Antibody variants against a RelE/ParE family toxin

The target is a type II toxin-antitoxin system RelE/ParE family toxin from Methanomicrobia.

Target sequence: MTYNVIAHPRVQKDFKKLYRKDKVRYAHLKKRLKILAENPEVGKPLRNVLKGKWRVHIGSSVLIYEIDKKNNRIVLLDFEHHDKVYK

Starting antibody Fv, numbered sequentially along each chain: VH: QVQLVQSGAEVKKPGSSVKVSCKASGYTFTSHDMNWVRQAPGQGLEYLGIIDPEDGGTNYNEKFKGRVTITADKSTSTAYMELSSLRSEDTAVYYCAREGQYDNFFFNGMDVWGQGTMVTVSS VL: DVVMTQSPLSLPVTLGQPASISCRSSQSDDDSVFPVGLYWFQQRPGQSPRRLIYQVSNRDSGVPDRFSGSGSGTDFTLKISRVEAEDVGVYYCMQQYEDDRTFGQGTKLEIK

In silico complex, binder last:
């Protein structure tokens, strides 16, 4: 069963910017979103203030999302380049 | 009421440039992309390109890349299309068209169109 | 490069009868998680184009329910259940694939 993908407006803006700047990375993102829509639990569930949210890496970027199983949808909440990882 | 009002008709010589304006009103100018489309007399619609007025990001139809420049001025809510090295086959009506707002994603066709600007290229 | 092929290019119709316009794309958008970017526009004589149908089958506000869109893969159809005099004009399909947009050639609908 494939989940419907819903993107928060700020994620839509980030996707548009990526598409215009780097079409290769954008094509990779689309492929990974298809995989996520088919199996949203491939990501890592988050804790504490982010409890109920999930994380998946897409290349050097991080996608934060929620899984709404009742309505068969994934809500994309944030998309950020991973260069800021652990300092 | 959403409205796109374009600049008036122009007559140009081959080799020159033309810059058509499109003033938007009735919505937040930076919340929608702006497309440009042309129509030669008796012919169909031909896509030229798109701009995001918020950051100036553009994408052009490859056929016109190098000759078309699309810009936007946030302070006047006005988009512009400039076509250089004009030829007689560039004679057409030029339209601006607002990109529709998505429920979930950033593209939804051309929901509001300007009145068109006739550009005639002749010697 | 995407090619959009409309059929027929000229469509004379008797008032009150149905009309059907076909649009075929050289490239399918089915393997995307994004909505199918297929649109229909009406251009009445002397006017700017007007969006009728967005994303295959959704009517714009103020578009009569006699207009319907359908299709999937590479094949799409605009139907008018009962043609009225005000429907005279040229109809264009457009495929939108990301920032790319390609119009069909247009179908001229006339009352015979």
């Amino acid at each position: 069963m494939t989940y419907n993908v819903i993107a928060h407006p700020r994620v839509q803006k980030d996707f548009k910017k990526l598409y215009r700047k780097d079409k290769v990375r954008y094509a990779h993102l689309k492929k990974r979103l298809k995989i996520l829509a088919e199996n949203p639990e491939v990501g890592k569930p988050l804790r504490n203030v982010l409890k109920g949210k999930w994380r998946v890496h897409i290349g050097s970027s991080v996608l934060i999302y929620e899984i709404d199983k009742k309505n068969n949808r994934i809500v994309l909440l944030d998309f950020e380049h991973h260069d800021k990882v652990y300092k | 009421q959403v409205q796109l009002v374009q600049s008036g008709a122009e007559v140009k010589k081959p080799g020159s440039s033309v810059k058509v304006s499109c003033k938007a009103s009735g919505y937040t100018f930076t919340s929608h992309d702006m497309n440009w489309v042309r129509q030669a007399p008796g012919q169909g619609l031909e896509y030229l390109g798109i701009i995001d007025p918020e950051d100036g990001g553009t994408n052009y139809n490859e056929k016109f890349k190098g000759r078309v420049t699309i810009t936007a001025d946030k302070s006047t809510s006005t988009a512009y299309m400039e076509l250089s090295s004009l030829r007689s086959e560039d004679t057409a009506v030029y339209y601006c068209a607002r990109e529709g707002q998505y429920d979930n994603f950033f593209f939804n066709g051309m929901d509001v169109w300007g009145q068109g600007t006739m550009v005639t290229v002749s010697s | 490069d995407v090619v959009m092929t409309q059929s027929p290019l000229s469509l004379p119709v008797t008032l009150g009868q149905p009309a059907s316009i076909s649009c075929r794309s050289s490239q399918s958008d089915d393997d995307s998680v994004f909505p199918v970017g297929l649109y229909w526009f009406q251009q009445r004589p002397g006017q700017s184009p007007r969006r009728l149908i967005y994303q295959v089958s959704n009517r714009d506000s103020g578009v009569p329910d006699r207009f319907s869109g359908s299709g999937s893969g590479t094949d799409f159809t605009l139907k008018i259940s009962r043609v009225e005099a005000e429907d005279v004009g040229v109809y264009y399909c457009m495929q939108q694939y990301e920032d790319d947009r390609t119009f069909g050639q247009g179908t001229k609908l006339e009352i015979k």

All structures and binding outcomes here are computed predictions, not measurements.

Could heavy Asn59Phe, in CDR-H2, give the binder a tighter hold on the target?

Result: No, the predicted hold stays similar. Asparagine only grazes target Lys23, and the larger phenylalanine finds no lasting partner. The starting design remains the template, the best design so far, on which each new variant is built.

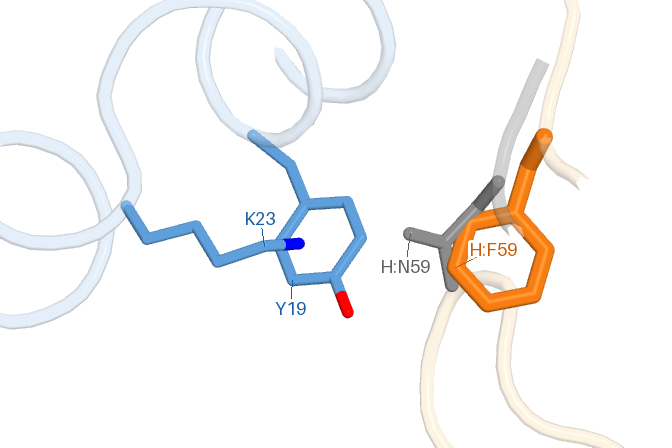
Heavy Asn59Phe near target Tyr19 and Lys23, with the old side chain gray, the new one orange and target residues blue. Here and below, any dashes link polar atoms that lie close in one sampled model; some don't hold up in repeat predictions, and the text doesn't count them.

Does the heavy Gly57Asp variant, altered in CDR-H2, still hold onto the target as well as the template?

Result: Yes, just as well in the prediction. A backbone hydrogen bond to target Arg20 gives way to a faint contact, with no salt bridge despite the opposite charges. The template keeps glycine.

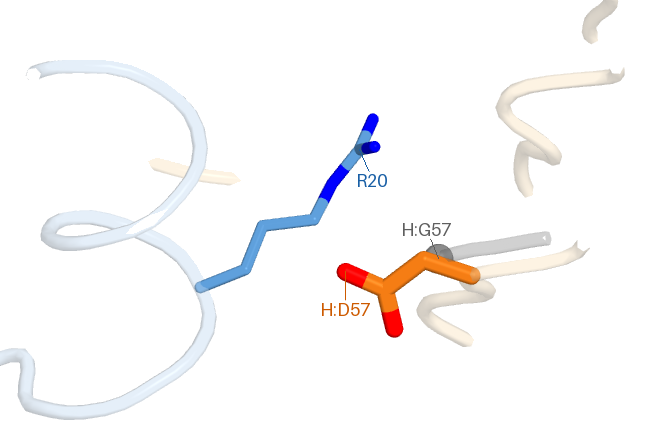
Heavy Gly57Asp beside target Arg20.

Is light Glu98Gln, in CDR-L3, bad news for binding?

Result: No, it is predicted to be neither good nor bad, and the template stands. Glutamine still rests against target Tyr19 and Tyr26, trading a salt bridge with target Lys30 for a hydrogen bond to Tyr26. Light Asp29 picks up the lysine, which may offset the loss.

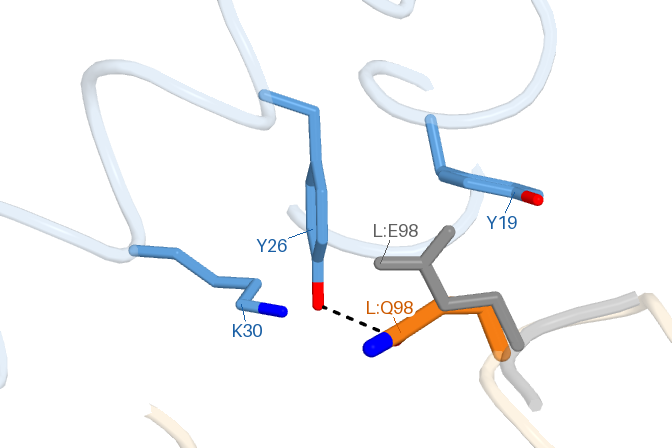
Light Glu98Gln with target Tyr19, Tyr26 and Lys30.

Is heavy Gly57Glu worth making?

Result: Not for binding, as no change is expected. Glutamate reaches farther than aspartate, yet only brushes target Arg20 and Lys21, and glycine's backbone hydrogen bond is gone. The template is unchanged.

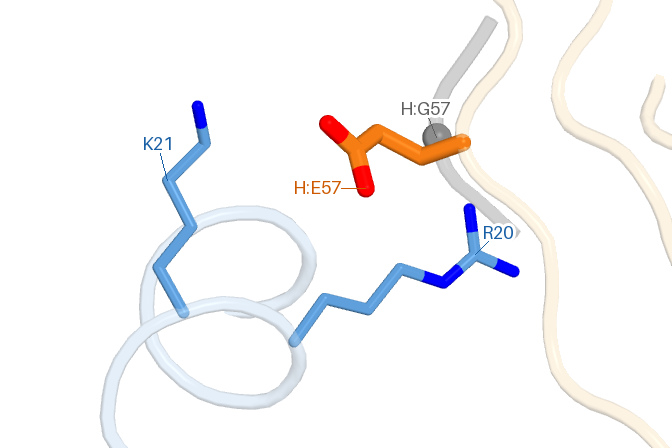
Heavy Gly57Glu near target Arg20 and Lys21.

Could heavy Ile50Trp, in CDR-H2, tighten the binder's hold?

Result: No, the modelled hold is similar, so isoleucine stays. Tryptophan lies against target Arg20, which isoleucine hardly reaches, and two heavy CDR-H3 phenylalanines gain contacts. Losses elsewhere, including the salt bridge from light Glu98 to target Lys30, may cancel those gains.

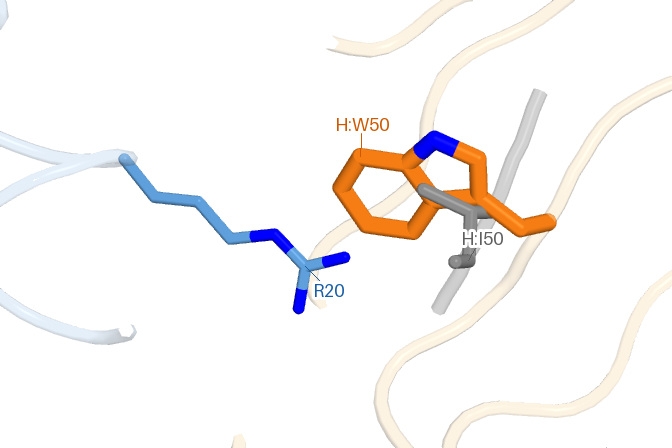
Heavy Ile50Trp beside target Arg20.

With light Asp100Gln in CDR-L3, does the binder hold on as well as before?

Result: Yes, it is predicted to do just as well. Aspartate only skims target Tyr19, so little is lost directly when glutamine makes no stable contact. Heavy Asp52 and Asp55 gain salt bridges to target Arg20, while light Glu98 loses its bridge to target Lys30. The mutation is not kept.

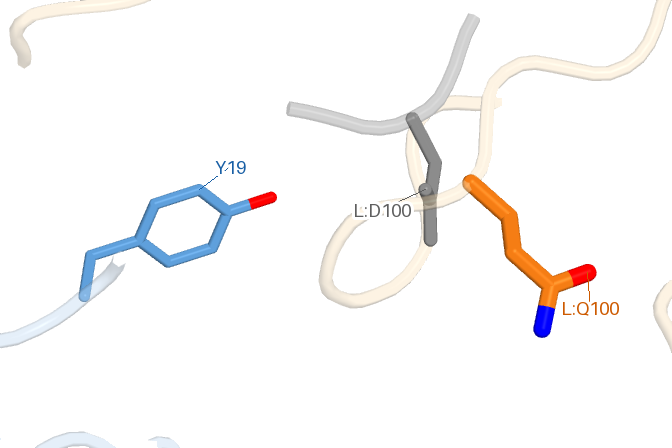
Light Asp100Gln near target Tyr19.

Does light Asp99Val, in CDR-L3, spell bad news for binding?

Result: No, the computed effect is neutral, and the template stays. Valine preserves the packing against target Tyr19 but cannot form aspartate's salt bridge with target Arg20. That bridge seems dispensable here, perhaps because heavy Asp33 also pairs with the arginine.

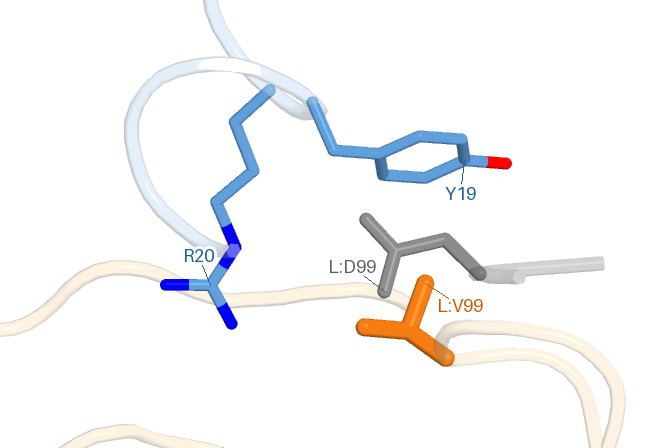
Light Asp99Val with target Tyr19 and Arg20.

Consider light Tyr97Glu, also in CDR-L3. Is it worth it?

Result: Probably, yes. A gain in binding is predicted, and this variant becomes the template. The residue's own contacts do not explain it: tyrosine merely grazes target Lys30, and glutamate target Tyr19.

The benefit may come through its neighbours. Light Asp29 gains a salt bridge with target Lys30, light Glu98 gains a hydrogen bond to target Tyr26, and light Phe34 shifts from target Lys30 to Phe15. Extra negative charge may also suit this lysine-rich surface.

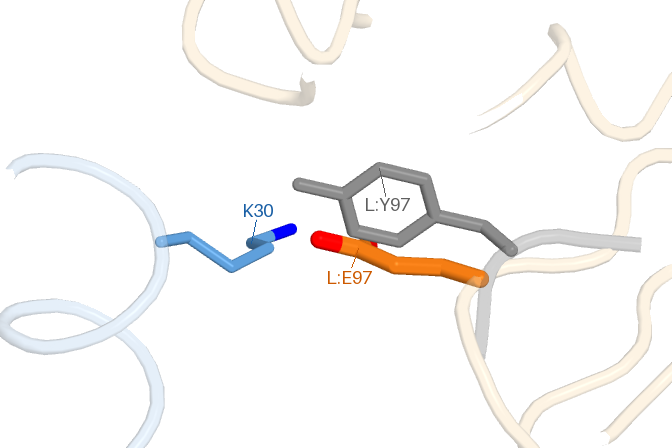
Light Tyr97Glu near target Lys30.

Could light Phe34Tyr, in CDR-L1, give a tighter hold?

Result: No, the hold is expected to stay similar. Phenylalanine sits against the hydrophobic target residues Phe15 and Leu33. Tyrosine, with its added hydroxyl, instead packs against target Tyr26 and hydrogen bonds to it. The exchange appears even, and the template keeps phenylalanine.

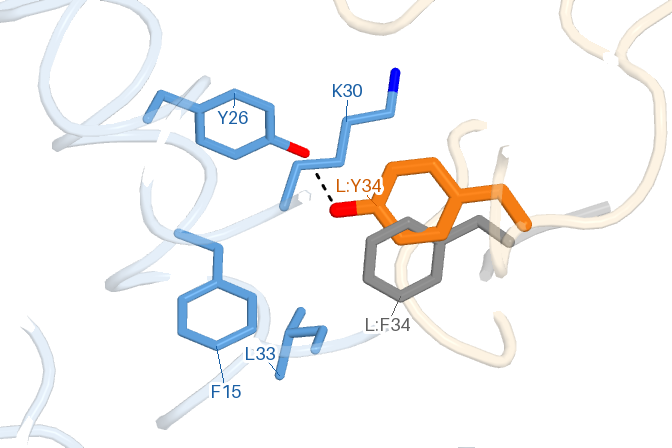
Light Phe34Tyr among target Phe15, Tyr26, Lys30 and Leu33.

Does the heavy Gly57Leu variant still hold onto the target as well as the template?

Result: Yes, and it is predicted to hold far better, making it the new template. In place of glycine's backbone hydrogen bond to target Arg20, leucine nestles against Lys17, Arg20 and Lys21 on a target helix. Lysine and arginine carry long hydrocarbon stems beneath their charged tips. Leucine probably covers those stems, which would explain why it helps where aspartate and glutamate do not.

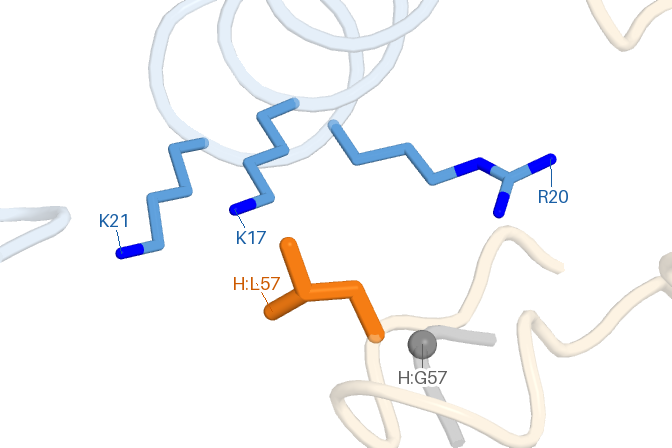
Heavy Gly57Leu with target Lys17, Arg20 and Lys21.

Is heavy Phe106Pro, in CDR-H3, bad news for the binder?

Result: No, it is good news for predicted binding, and proline joins the template. Phenylalanine contacts target Phe15, Lys16, Tyr19 and Tyr26, whereas the smaller proline meets target Gln12 and Phe15. Nearby, heavy Asn104 gains a backbone-to-backbone hydrogen bond with target Ala7, heavy Phe105 settles on target Ile6, and heavy Phe107 reaches target Lys16.

Proline restricts backbone motion and may favor a loop shape that fits the target's strand. That apparently outweighs the loss of the salt bridge between heavy Asp52 and target Lys16.

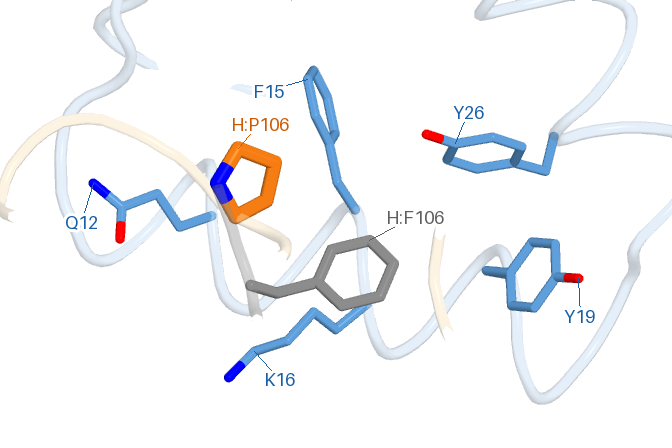
Heavy Phe106Pro among target Gln12, Phe15, Lys16, Tyr19 and Tyr26.

Would light Phe34Val be worthwhile?

Result: Probably not, since binding is predicted to fall. In the current template the ring lies against target Val5 and Phe15, while valine manages only a glancing contact with target Tyr26. As tyrosine is tolerated, this position seems to need the reach of an aromatic side chain. Phenylalanine stays.

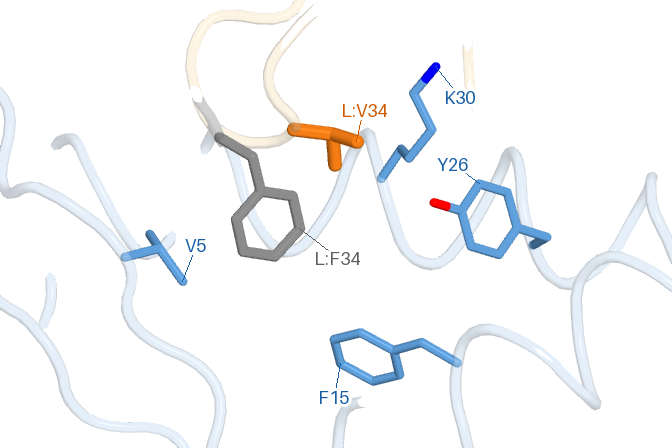
Light Phe34Val with target Val5, Phe15, Tyr26 and Lys30.

Could light Asp31Met, in CDR-L1, strengthen the hold on the target?

Result: No, the computed hold is much the same. Aspartate lies along target Lys30 and Lys34 and forms a salt bridge with the latter. Methionine gives up the bridge but packs against target Lys31 and Lys34, which may compensate. The template is unchanged.

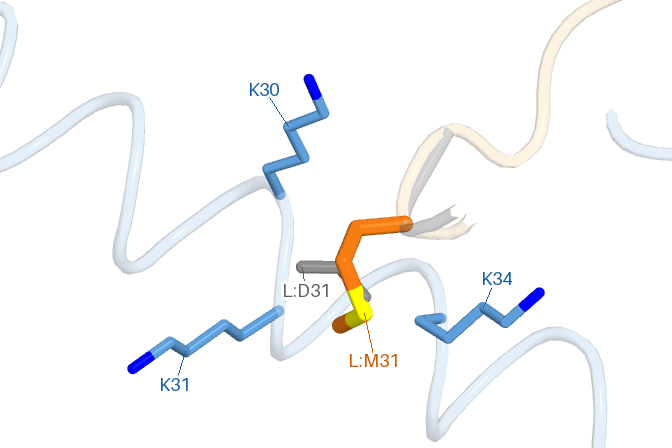
Light Asp31Met near target Lys30, Lys31 and Lys34.

Does the binder hold on as well with heavy Asn104Thr in CDR-H3?

Result: No, it is predicted to hold on less well, so asparagine stays. The direct contacts offer no explanation, because both residues touch target Ile6 and make the backbone hydrogen bond with target Ala7. Threonine branches close to the backbone and may nudge the loop: heavy Pro106, heavy Phe107 and light Phe34 lose contact with target Phe15, Tyr19 and Val5, respectively.

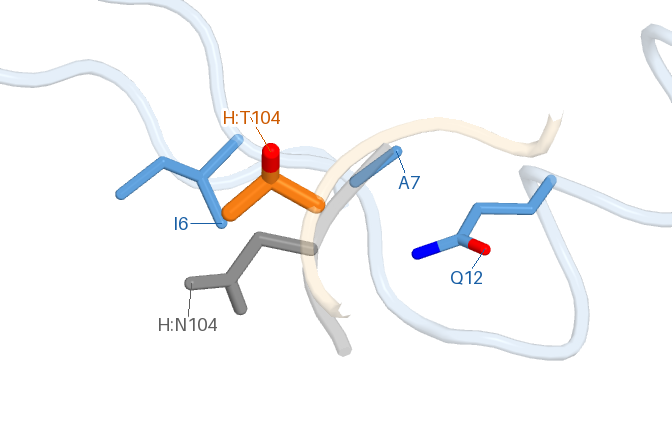
Heavy Asn104Thr with target Ile6, Ala7 and Gln12.

Would light Asp31Glu be bad news for binding?

Result: No, the prediction is neither good nor bad. The longer glutamate keeps the charge but loses the salt bridge to target Lys34, only skimming target Lys30, Lys31 and Lys34. Together with the methionine variant, this suggests the bridge contributes little. The template retains aspartate.

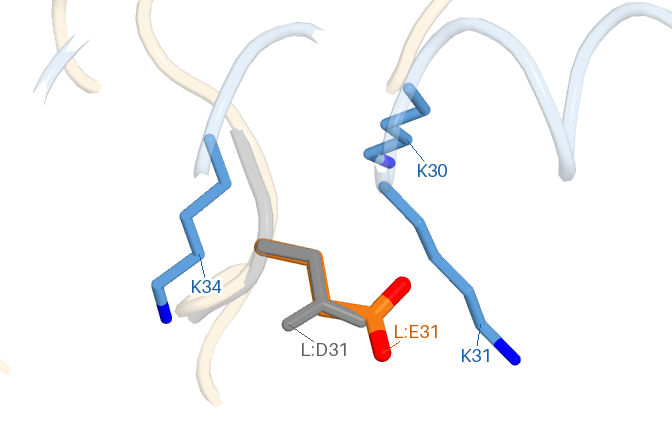
Light Asp31Glu beside target Lys30, Lys31 and Lys34.

What about heavy Asp52Trp, in CDR-H2? Is it worth making?

Result: Probably not, as binding is predicted to fall sharply. Tryptophan replaces a salt bridge to target Lys13 with packing against target Lys13 and Lys16. Hydrogen bonds from heavy Asn59 to target Lys23 and from heavy Asn104 to target Ala7 also disappear, as does the contact of heavy Phe105 with target Ile6. Both the lost charge and the added bulk may contribute. The template stands.

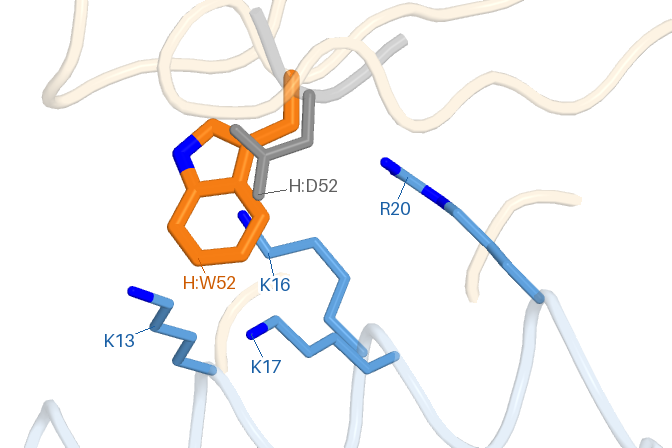
Heavy Asp52Trp among target Lys13, Lys16, Lys17 and Arg20.

Could light Asp99Trp give the binder a firmer hold?

Result: No, a far looser hold is predicted, and aspartate stays. Aspartate touches target Tyr19 and pairs with target Arg20, while tryptophan spreads across target Phe15, Lys16, Tyr19 and Tyr26. Meanwhile, heavy Asn104 and Phe105 lose their contacts with the target's strand. Valine gives up the same salt bridge without penalty in an earlier template, so the likelier cause is bulk that displaces CDR-H3.

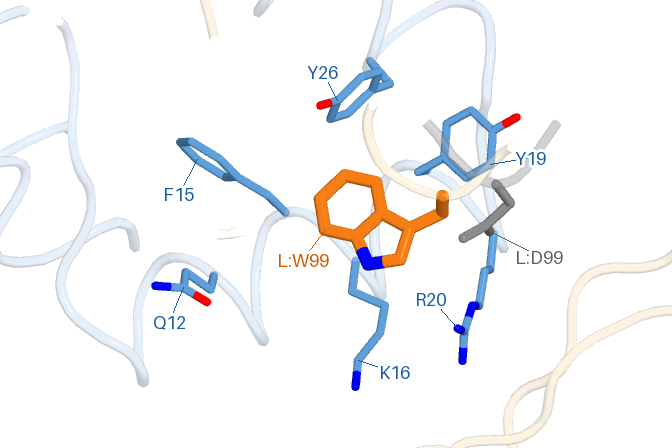
Light Asp99Trp with target Gln12, Phe15, Lys16, Tyr19, Arg20 and Tyr26.

Does the heavy Leu57Glu variant hold onto the target as well as the template?

Result: No, its modelled hold is far weaker, and leucine stays. Close packing against target Lys17, Arg20 and Lys21 dwindles to faint contact with the latter two. This agrees with the earlier acidic variants and suggests that hydrophobic coverage matters more here than opposite charge.

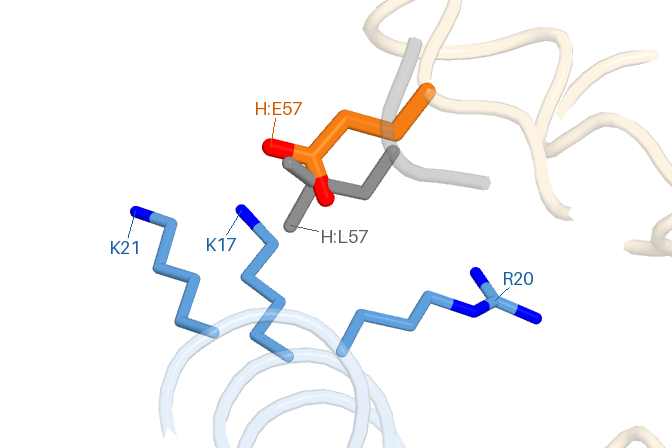
Heavy Leu57Glu near target Lys17, Arg20 and Lys21.

The best design overall carries light Tyr97Glu, heavy Gly57Leu and heavy Phe106Pro. It is predicted to bind far better than the starting design, and its interface is modelled with confidence.

Final sequence: VH: QVQLVQSGAEVKKPGSSVKVSCKASGYTFTSHDMNWVRQAPGQGLEYLGIIDPEDGLTNYNEKFKGRVTITADKSTSTAYMELSSLRSEDTAVYYCAREGQYDNFPFNGMDVWGQGTMVTVSS VL: DVVMTQSPLSLPVTLGQPASISCRSSQSDDDSVFPVGLYWFQQRPGQSPRRLIYQVSNRDSGVPDRFSGSGSGTDFTLKISRVEAEDVGVYYCMQQEEDDRTFGQGTKLEIK

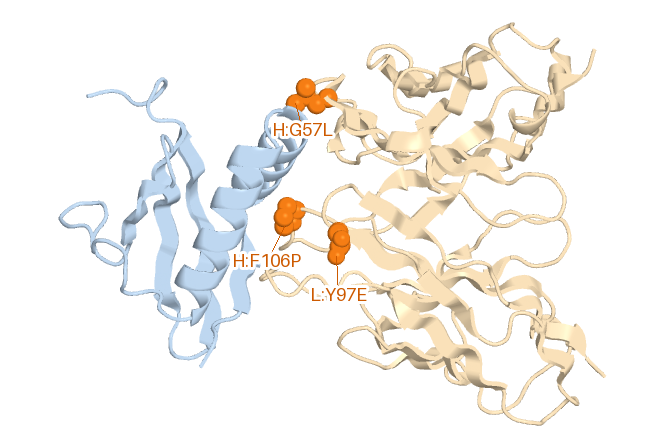
The whole final complex, with the target pale blue, the binder pale orange and side chains that differ from the start as orange spheres.

Against this target, the predictions favor acidic side chains facing the basic helices, combined with well-placed hydrophobic ones. Heavy Asp33 pairs with target Lys16 and Arg20, heavy Asp52 and Glu54 with target Lys13, and light Asp29 and Glu98 with target Lys30. Glutamate is favored over tyrosine at light 97, probably indirectly, although the individual salt bridges at light 31, 98 and 99 appear replaceable.

For packing, the predictions favor leucine at heavy 57, against target Lys17, Arg20 and Lys21, and an aromatic ring at light 34. In CDR-H3 they favor asparagine at heavy 104 and proline at heavy 106, with the loop meeting the target's strand at Ile6 and Ala7 and heavy Phe107 covering target Lys16, Tyr19 and Tyr26.

They argue against an acid at heavy 57, valine at light 34, threonine at heavy 104, and tryptophan at heavy 52 or light 99. Both tryptophans add local contacts while CDR-H3 loses contacts with the strand, so a mutation is best judged by its effect on the whole interface.